The binder covers a surface of a bacterial CENP-V/GFA domain-containing protein formed by a helix near the target's C-terminus and the neighbouring loops and strands, where hydrophobic side chains mix with polar and charged ones. All structures and outcomes here are computed predictions, untested by experiment.

Target: MTAPYTGRCQCGQVRYEIRAEPLTVYACHCRECQRQSASAFGMSMPVPRAAVILLQGTPKQWSRTSDSGREVVCFFCGECGTRLFHNPTRNPQITNIKPGTLDDTRELRAVGNLWIRSAQPWIHCSEETLNYQGQPTPEEYSQLLDKFSLQMPVREE

Starting 69-residue minibinder: NEKTVDNTEEDKLKLRDRLDRVIRRLGMLIRENEEAQRLVAEARRYMKERRLRRARKTKDKLAELFMPN

Computed backbone of the complex, before any changes:
């Protein structure tokens, strides 16, 4: 995956651009991520917050407390409801993109799965991914960054 | 013993290469954060001193700064 990336809500009123590579990409199987995605799991693609540019429209926002007890500000299209990205308050330098909203998802790959203890029973997580029972420890999160970083193409010097 | 020594040195070179790539990449992605840049510099100093366990722990602290929740 190579920056920049673009994405939008379903109706197209909110459009964004990401001008940096992601830190990592993962799926979260916690119950709240199942609810917010209306699916078996939610995906997150953390990027530097300064790299996220709104090209069109202004999403609405809503705040919640994550399963780890920290506040998260969630952004969605007020017209069609598409969840676009989340801003953790713990870390003002990061925005978690909902990568299903990217215009091009052909190279999108999660390197890990969080909260598999609450994953739907039919979901099978590959042994090639990093699979954690709950919230990752700092070392486990670092492994998610390592795995993603080591899959990125080597840059020309 | 020779097989063990050879594998251990190859494992250290692989770890050093992986740490260097990750630290370099994260440093470029988060260059505007003062605490993050201090940690990058610290990890690089440990890398120069060949203290790979320390460099790895410092990289883990760097990653913790960017945990989403």
């Amino acid at each position: 995956m190579t920056a920049p990336y673009t994405g939008r809500c379903q109706c197209g009123q909110v459009r964004y651009e990401i001008r940096a590579e992601p830190l990592t990409v993962y799926a979260c199987h916690c119950r709240e991520c199942q609810r917010q995605s209306a699916s078996a799991f939610g995906m997150s693609m953390p990027v530097p917050r300064a790299a996220v540019i709104l090209l069109q429209g202004t999403p609405k926002q809503w705040s919640r407390t994550s399963d780890s007890g920290r506040e998260v500000v969630c952004f969605f299209c007020g017209e069609c409801g598409t969840r676009l990205f989340h801003n953790p308050t713990r870390n003002p330098q990061i925005t978690n993109i909902k990568p299903g909203t990217l215009d091009d998802t052909r190279e999108l790959r999660a390197v890990g799965n969080l909260w598999i203890r609450s994953a739907q029973p039919w979901i099978h997580c590959s042994e090639e991914t990093l699979n954690y029972q709950g919230q990752p420890t700092p070392e486990e999160y670092s492994q998610l960054l390592d795995k993603f970083s080591l899959q990125m193409p080597v840059r020309e010097e | 013993n020779e097989k063990t020594v050879d594998n251990t040195e190859e494992d250290k070179l692989k770890l050093r290469d992986r740490l260097d790539r990750v630290i370099r990449r994260l440093g470029m992605l988060i260059r505007e954060n003062e605490e993050a840049q201090r940690l990058v510099a610290e990890a690089r100093r440990y890398m120069k001193e060949r203290r790979l366990r320390r460099a790895r722990k410092t990289k883990d602290k760097l990653a913790e700064l960017f945990m989403p929740n």

Each variant alters the running best, initially this starting design. Replaced residues belong to the binder, and their contact partners to the target.

Binder Arg25, in helix 1, salt-bridges target Glu21 and hydrogen-bonds to Pro22 and Ser149; Glu64, in helix 4, touches Pro138. Does the Arg25Tyr, Glu64Asp variant improve predicted binding?

Result: No, predicted binding declines. No reliable pose emerges. Tyrosine cannot form arginine's salt bridge, though either replacement could be responsible.

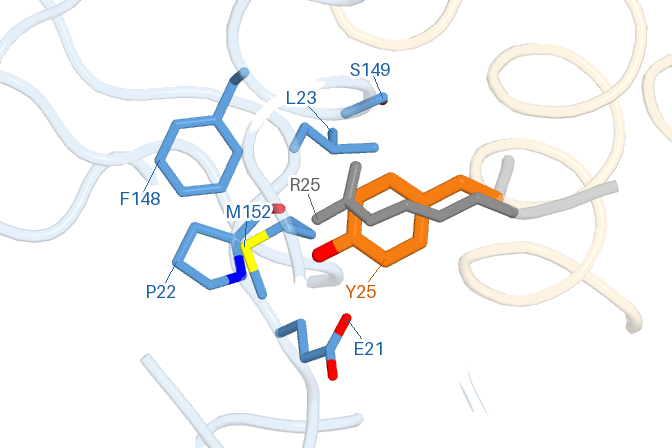
Arg25Tyr overlaid on the earlier pose near target Glu21 and Ser149, with the old side chain gray, the new orange and target residues blue. Dashes in these pictures mark polar contacts in a single prediction; the discussion ignores those that don't recur across predictions.

Pro68, in the binder's tail, rests on target Tyr141. Does Pro68Asn, together with Arg25Lys, leave binding intact?

Result: No, it greatly impairs predicted binding. The pose is uncertain. Lysine keeps the charge, so arginine's branched hydrogen bonding or proline's rigidity may matter.

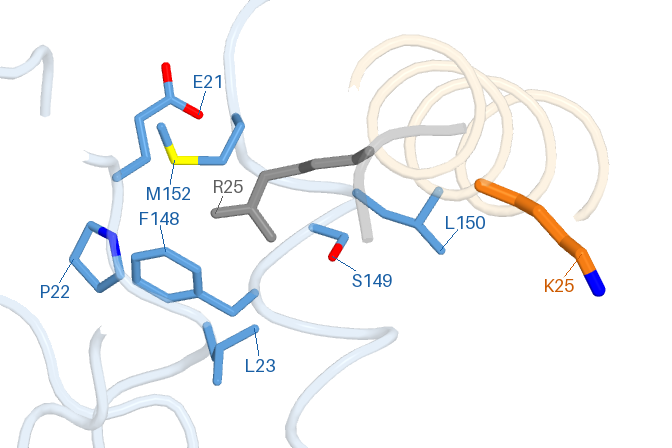
Arg25Lys overlaid on the earlier pose near target Glu21 and Phe148.

Tail residue Met67 lies against target Pro138 and Tyr141. With Met67Tyr and Pro68Lys, would the complex be more or less stable?

Result: About equally stable, as modelled. Tyrosine keeps both partners and hydrogen-bonds to Gln135 and the Pro136 backbone, while lysine only grazes the target. Gains may offset losses, and neither replacement is kept.

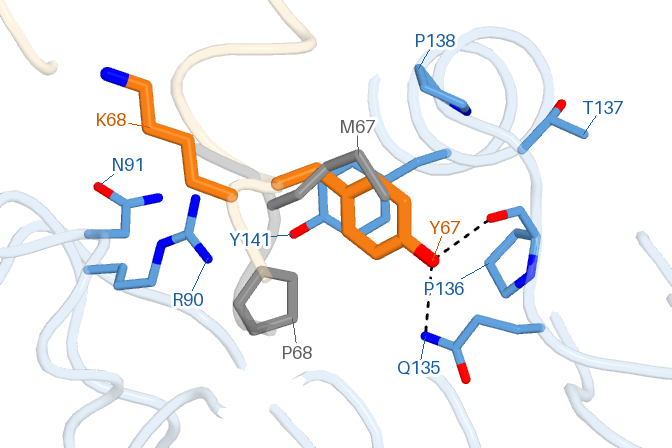
Met67Tyr and Pro68Lys near target Gln135, Pro138 and Tyr141.

Ala63, in helix 4, sits against target Ser142 and Leu145. Does Ala63Arg leave binding unchanged?

Result: No, predicted binding drops sharply. The binder cannot be placed reliably, probably because arginine is too bulky where the two helices meet.

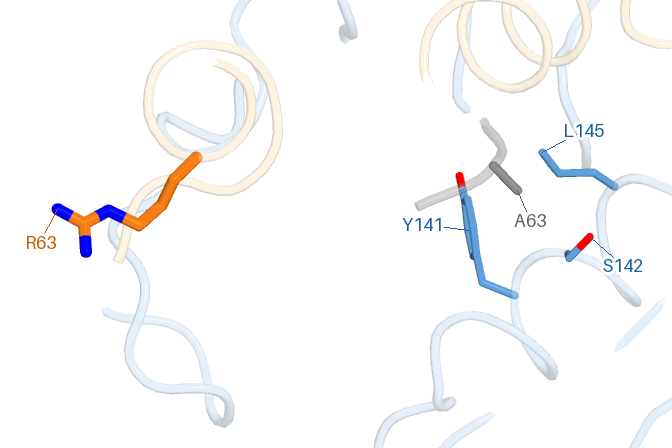
Ala63Arg overlaid on the earlier pose near target Ser142 and Leu145.

The terminal Asn69 makes a backbone hydrogen bond to target Arg90, and Glu64 touches Pro138. Do Glu64Val and Asn69Ile improve predicted binding?

Result: No, it is predicted to decline. With no dependable pose, contacts cannot explain why, although valine generally suits helices less than glutamate does.

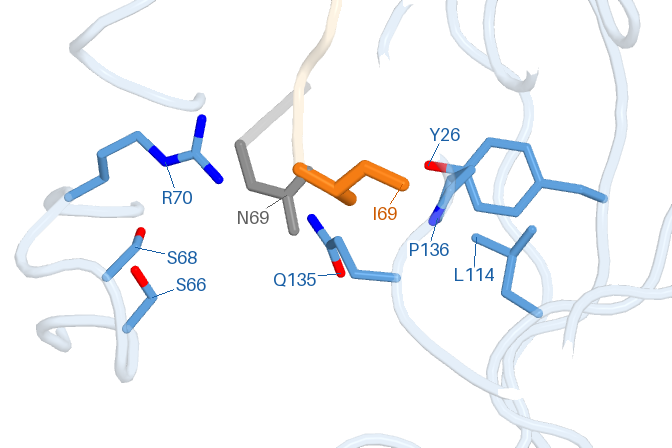
Asn69Ile near target Tyr26, Arg70 and Gln135.

Asp60, in helix 4, hydrogen-bonds to target Ser142. Does Asp60Tyr leave binding intact?

Result: Yes, and it greatly improves predicted binding. Tyrosine lies across Glu139 and Ser142, while binder Asn33 gains a hydrogen bond to Gln93. The ring plausibly covers more surface while removing a negative charge beside an acidic residue. This becomes the running best.

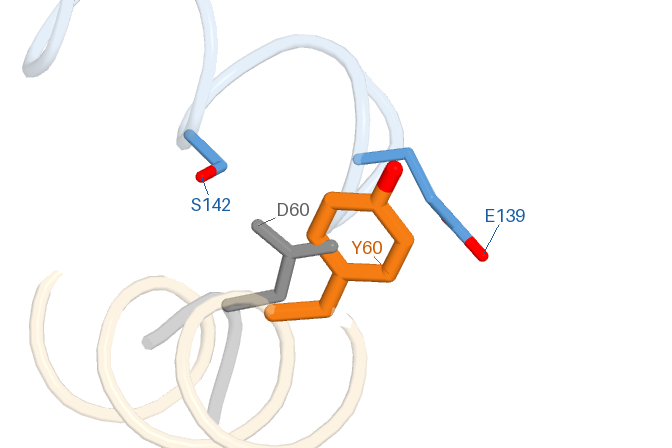
Asp60Tyr beside target Glu139 and Ser142.

Arg21 in helix 1 touches target Leu150 and Val154; Leu29 in helix 2 touches Glu21, Leu23 and Pro48; Met67 covers Thr137, Pro138 and Tyr141. Would Arg21Lys, Leu29Val and Met67Gly make the complex more or less stable?

Result: Much less stable, by prediction. No trustworthy pose remains. All three side chains shrink, suggesting lost packing, but their effects cannot be separated.

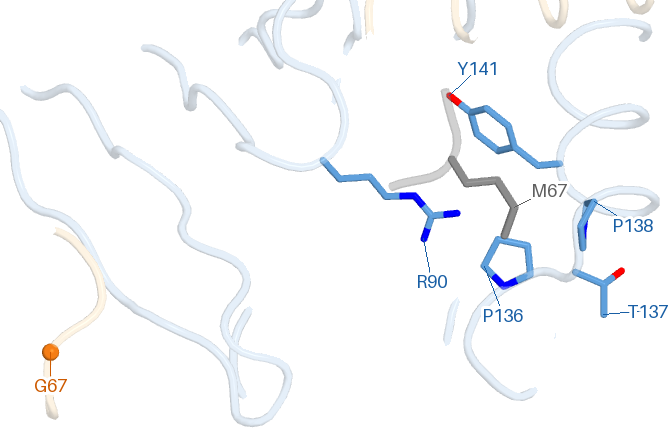
Met67Gly overlaid on the earlier pose near target Pro138 and Tyr141.

Arg25 still pairs with target Glu21, and Pro68 now adds a backbone hydrogen bond to Gln135. Do Arg25Leu and Pro68Trp leave binding unchanged?

Result: No, predicted binding falls steeply. The placement is unreliable. Leucine cannot replace arginine's polar bonds, and tryptophan may crowd the tail.

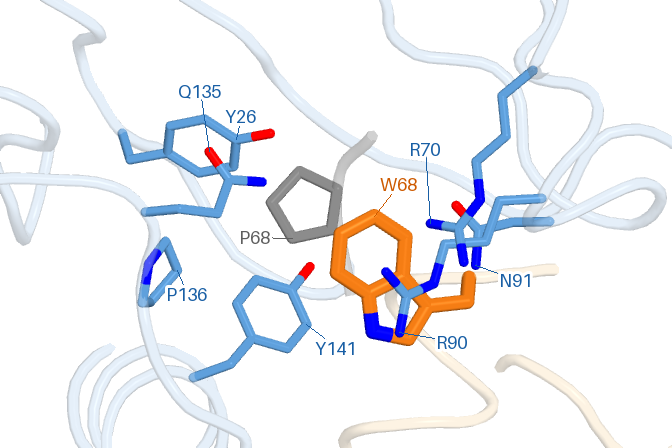
Pro68Trp overlaid on the earlier pose near target Gln135 and Tyr141.

Ile30, in helix 2, only brushes target Leu23 and Ile94. Does Ile30Pro improve predicted binding over the running best?

Result: No, computed binding declines greatly. Proline touches Gln93, while binder Arg21 and Val22 lose Leu150. Lacking a backbone amide hydrogen, proline probably distorts the helix and shifts the binder.

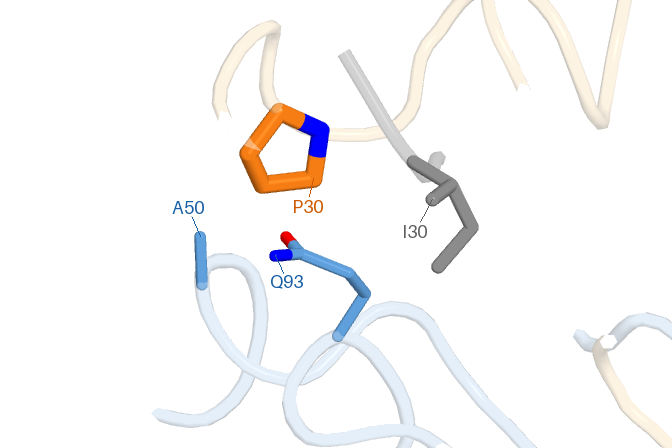
Ile30Pro near target Ala50 and Gln93, with the old binder overlaid on the new pose.

Arg24, Met28 and Arg53, in binder helices 1, 2 and 4, make no lasting target contact. Do Arg24Lys, Met28Arg and Arg53Tyr leave binding intact?

Result: Yes, and predicted binding improves. Arg28 salt-bridges target Glu21, despite also lying against the like-charged Arg155. The other two remain out of contact, making the bridge a plausible but unisolated cause. All three are carried forward.

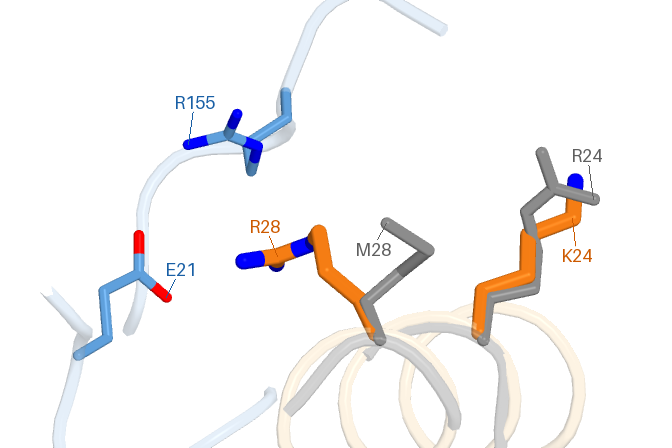
Met28Arg and Arg24Lys with target Glu21 and Arg155.

Leu29 now rests on target Glu21 and Leu23. If Leu29Ala went into the binder, would the complex be more or less stable?

Result: Less stable, as modelled. Alanine touches Gln93 instead, and helix 1 contacts rearrange. A methyl group seems too short to cover Leu23.

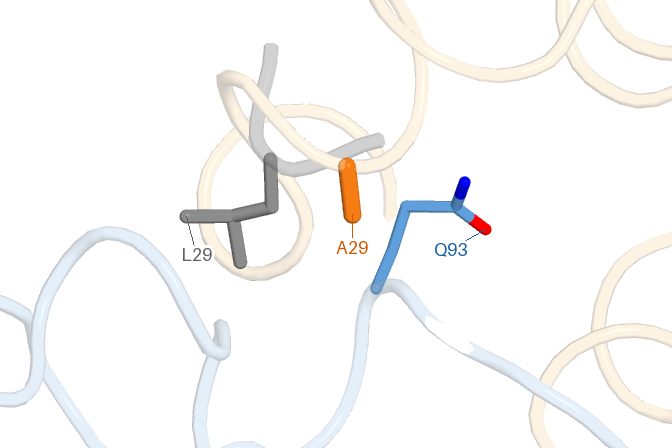
Leu29Ala near target Gln93, with the old binder overlaid on the new pose.

Met67 still covers target Thr137, Pro138 and Tyr141, its backbone bonding to Asn91. Does Met67Glu leave binding unchanged?

Result: No, predicted binding goes far down. No convincing pose appears. Burying a charge against proline and tyrosine rings is probably costly, whereas the earlier Tyr67 preserved that packing.

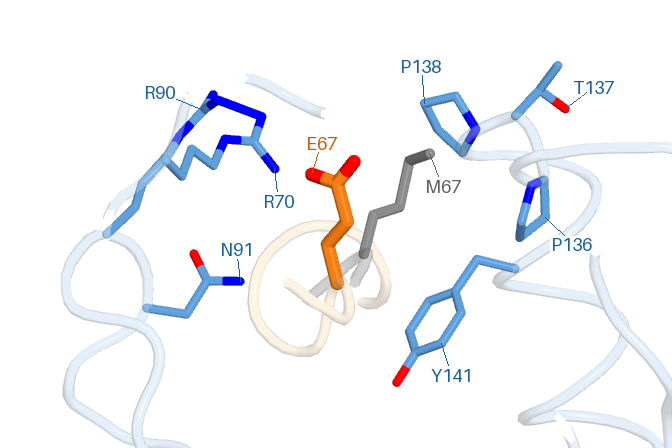
Met67Glu near target Thr137, Pro138 and Tyr141.

Arg18, in helix 1, leans on target Leu150, and Arg28 pairs with Glu21. Does the Arg18Trp, Arg28His variant improve predicted binding?

Result: No, modelled binding declines sharply. Tryptophan merely skims Asp146, and histidine touches Pro48 without the salt bridge. Both lost interactions may contribute.

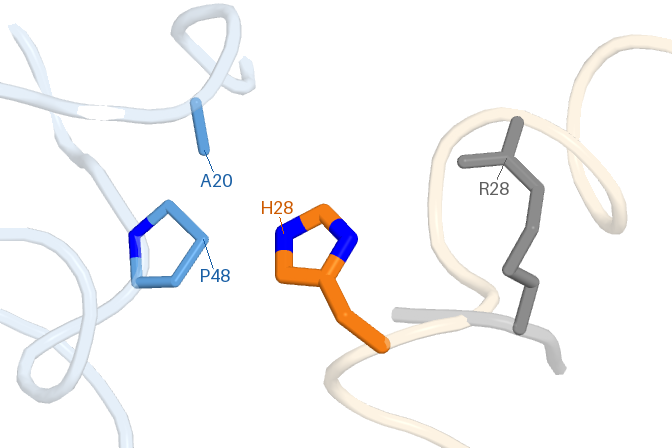
Arg28His near target Ala20 and Pro48, with the old binder overlaid on the new pose.

Tyr60 covers target Glu139 and Ser142; binder Thr8 (helix 1) and Glu42 (helix 3) have no regular partners. Do Thr8Ser, Glu42Gln and Tyr60Asp leave binding intact?

Result: No, they impair predicted binding. Aspartate regains the Ser142 hydrogen bond but loses Glu139, consistent with the ring being worth more than that bond.

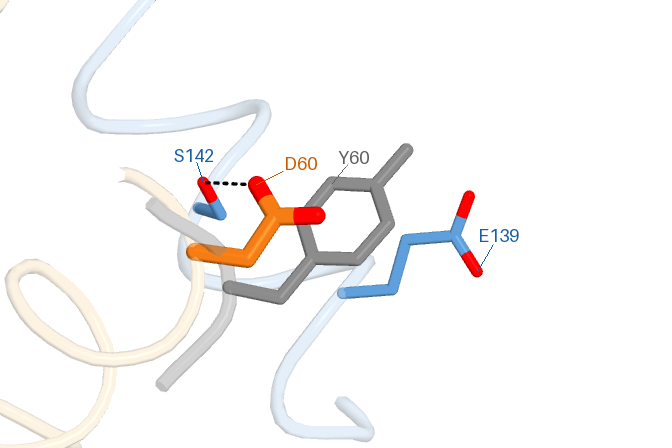
Tyr60Asp beside target Glu139 and Ser142.

The Asn69 backbone now hydrogen-bonds to target Gln135. Would Asn69Asp make the complex more or less stable?

Result: About equally stable, by prediction. Aspartate keeps that bond, adds one to target Ser68 and touches Ser66 and Arg90. Contacts at a mobile chain end may be worth little, and the running best stands.

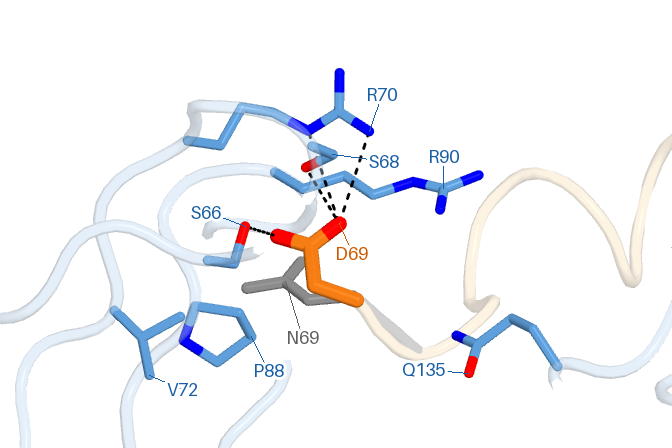
Asn69Asp near target Ser68, Arg90 and Gln135.

In helix 1, Arg18 meets target Leu150 and Leu26 grazes Leu145. Do Arg18Glu and Leu26Glu leave binding unchanged?

Result: No, predicted binding drops greatly. The pose is unresolved. Two new carboxylates probably suit neither those leucines nor the target's nearby Asp146.

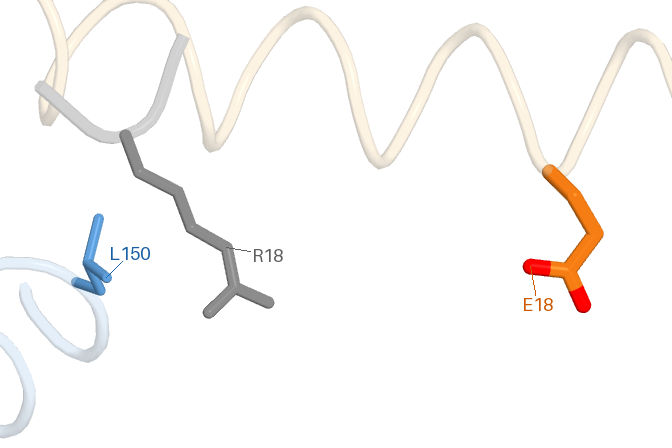
Arg18Glu overlaid on the earlier pose near target Leu150.

Glu32, ending helix 2, and loop residue Asn33 hydrogen-bond to target Gln93; Pro68 touches Tyr26 and Tyr141. Do Glu32Leu, Asn33His and Pro68Tyr improve predicted binding?

Result: No, a large decline is predicted. Without a reliable pose, disrupted Gln93 bonding and a less rigid tail both remain possible causes.

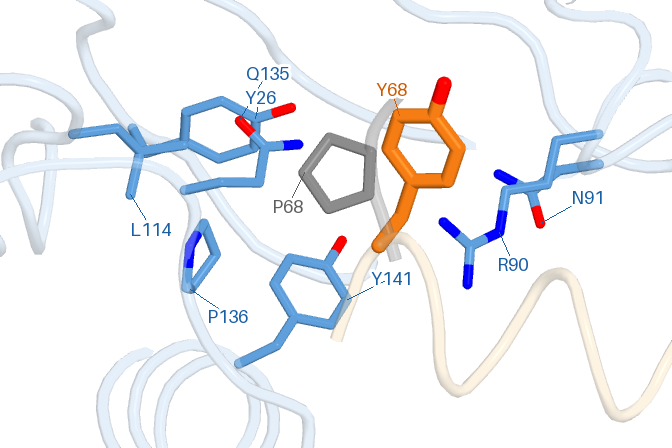
Pro68Tyr overlaid on the earlier pose near target Tyr26 and Tyr141.

Asp11, in helix 1, has no persistent partner, while Arg18 touches target Leu150. Do Asp11Ala and Arg18Ile leave binding intact?

Result: Yes, and they improve predicted binding. Isoleucine fits against Asp146 and Leu150, and binder Lys24 bonds to the Val154 backbone, though Arg25 loses its Glu21 bridge. Compact hydrophobic packing may help, as may alanine's preference for helices. Both replacements are kept.

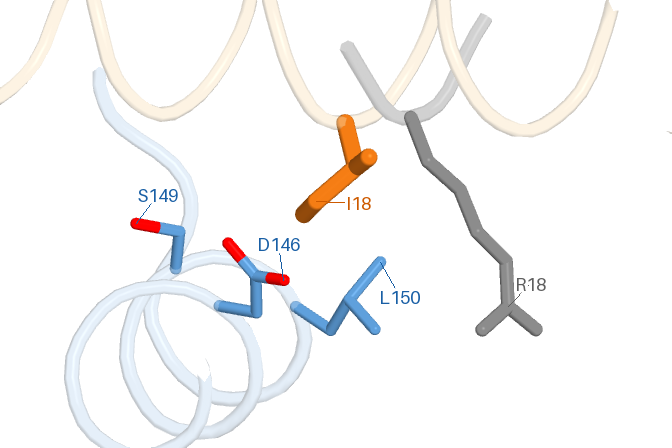
Arg18Ile near target Asp146, Ser149 and Leu150.

This last variant is the overall best, predicted to bind far better than the start. It carries Asp11Ala, Arg18Ile, Arg24Lys, Met28Arg, Arg53Tyr and Asp60Tyr.

Its sequence: NEKTVDNTEEAKLKLRDILDRVIKRLGRLIRENEEAQRLVAEARRYMKERRLYRARKTKYKLAELFMPN

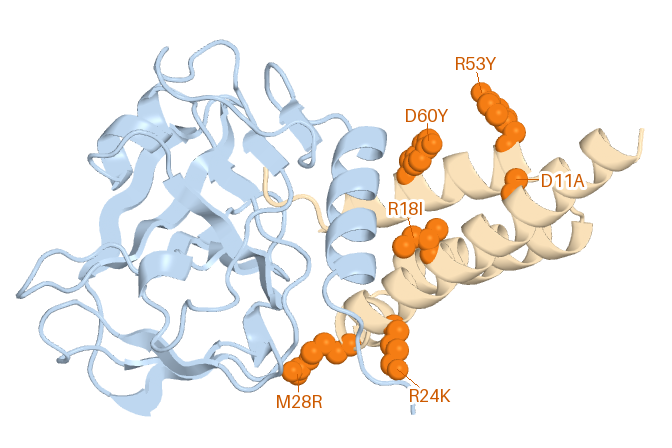
The final complex, with the target pale blue, the binder pale orange and side chains that differ from the start as orange spheres.

The predictions favor close packing along the target's helix: tyrosine at binder position 60 over Glu139 and Ser142, a small residue at 63, and probably a compact hydrophobic one at 18 against Leu150. In the tail, they favor a large uncharged side chain at 67 on Pro138 and Tyr141. Proline is a reasonable choice at 68, although one variant lost it without net cost.

Elsewhere, they favor leucine at 29 against target Leu23 and arginines at 25 and 28. Neither arginine was tested alone, and neither retains its Glu21 salt bridge in the final model. The predictions disfavor bulk at 63, proline within helix 2, and negative charge at 67 or at 18 and 26 together.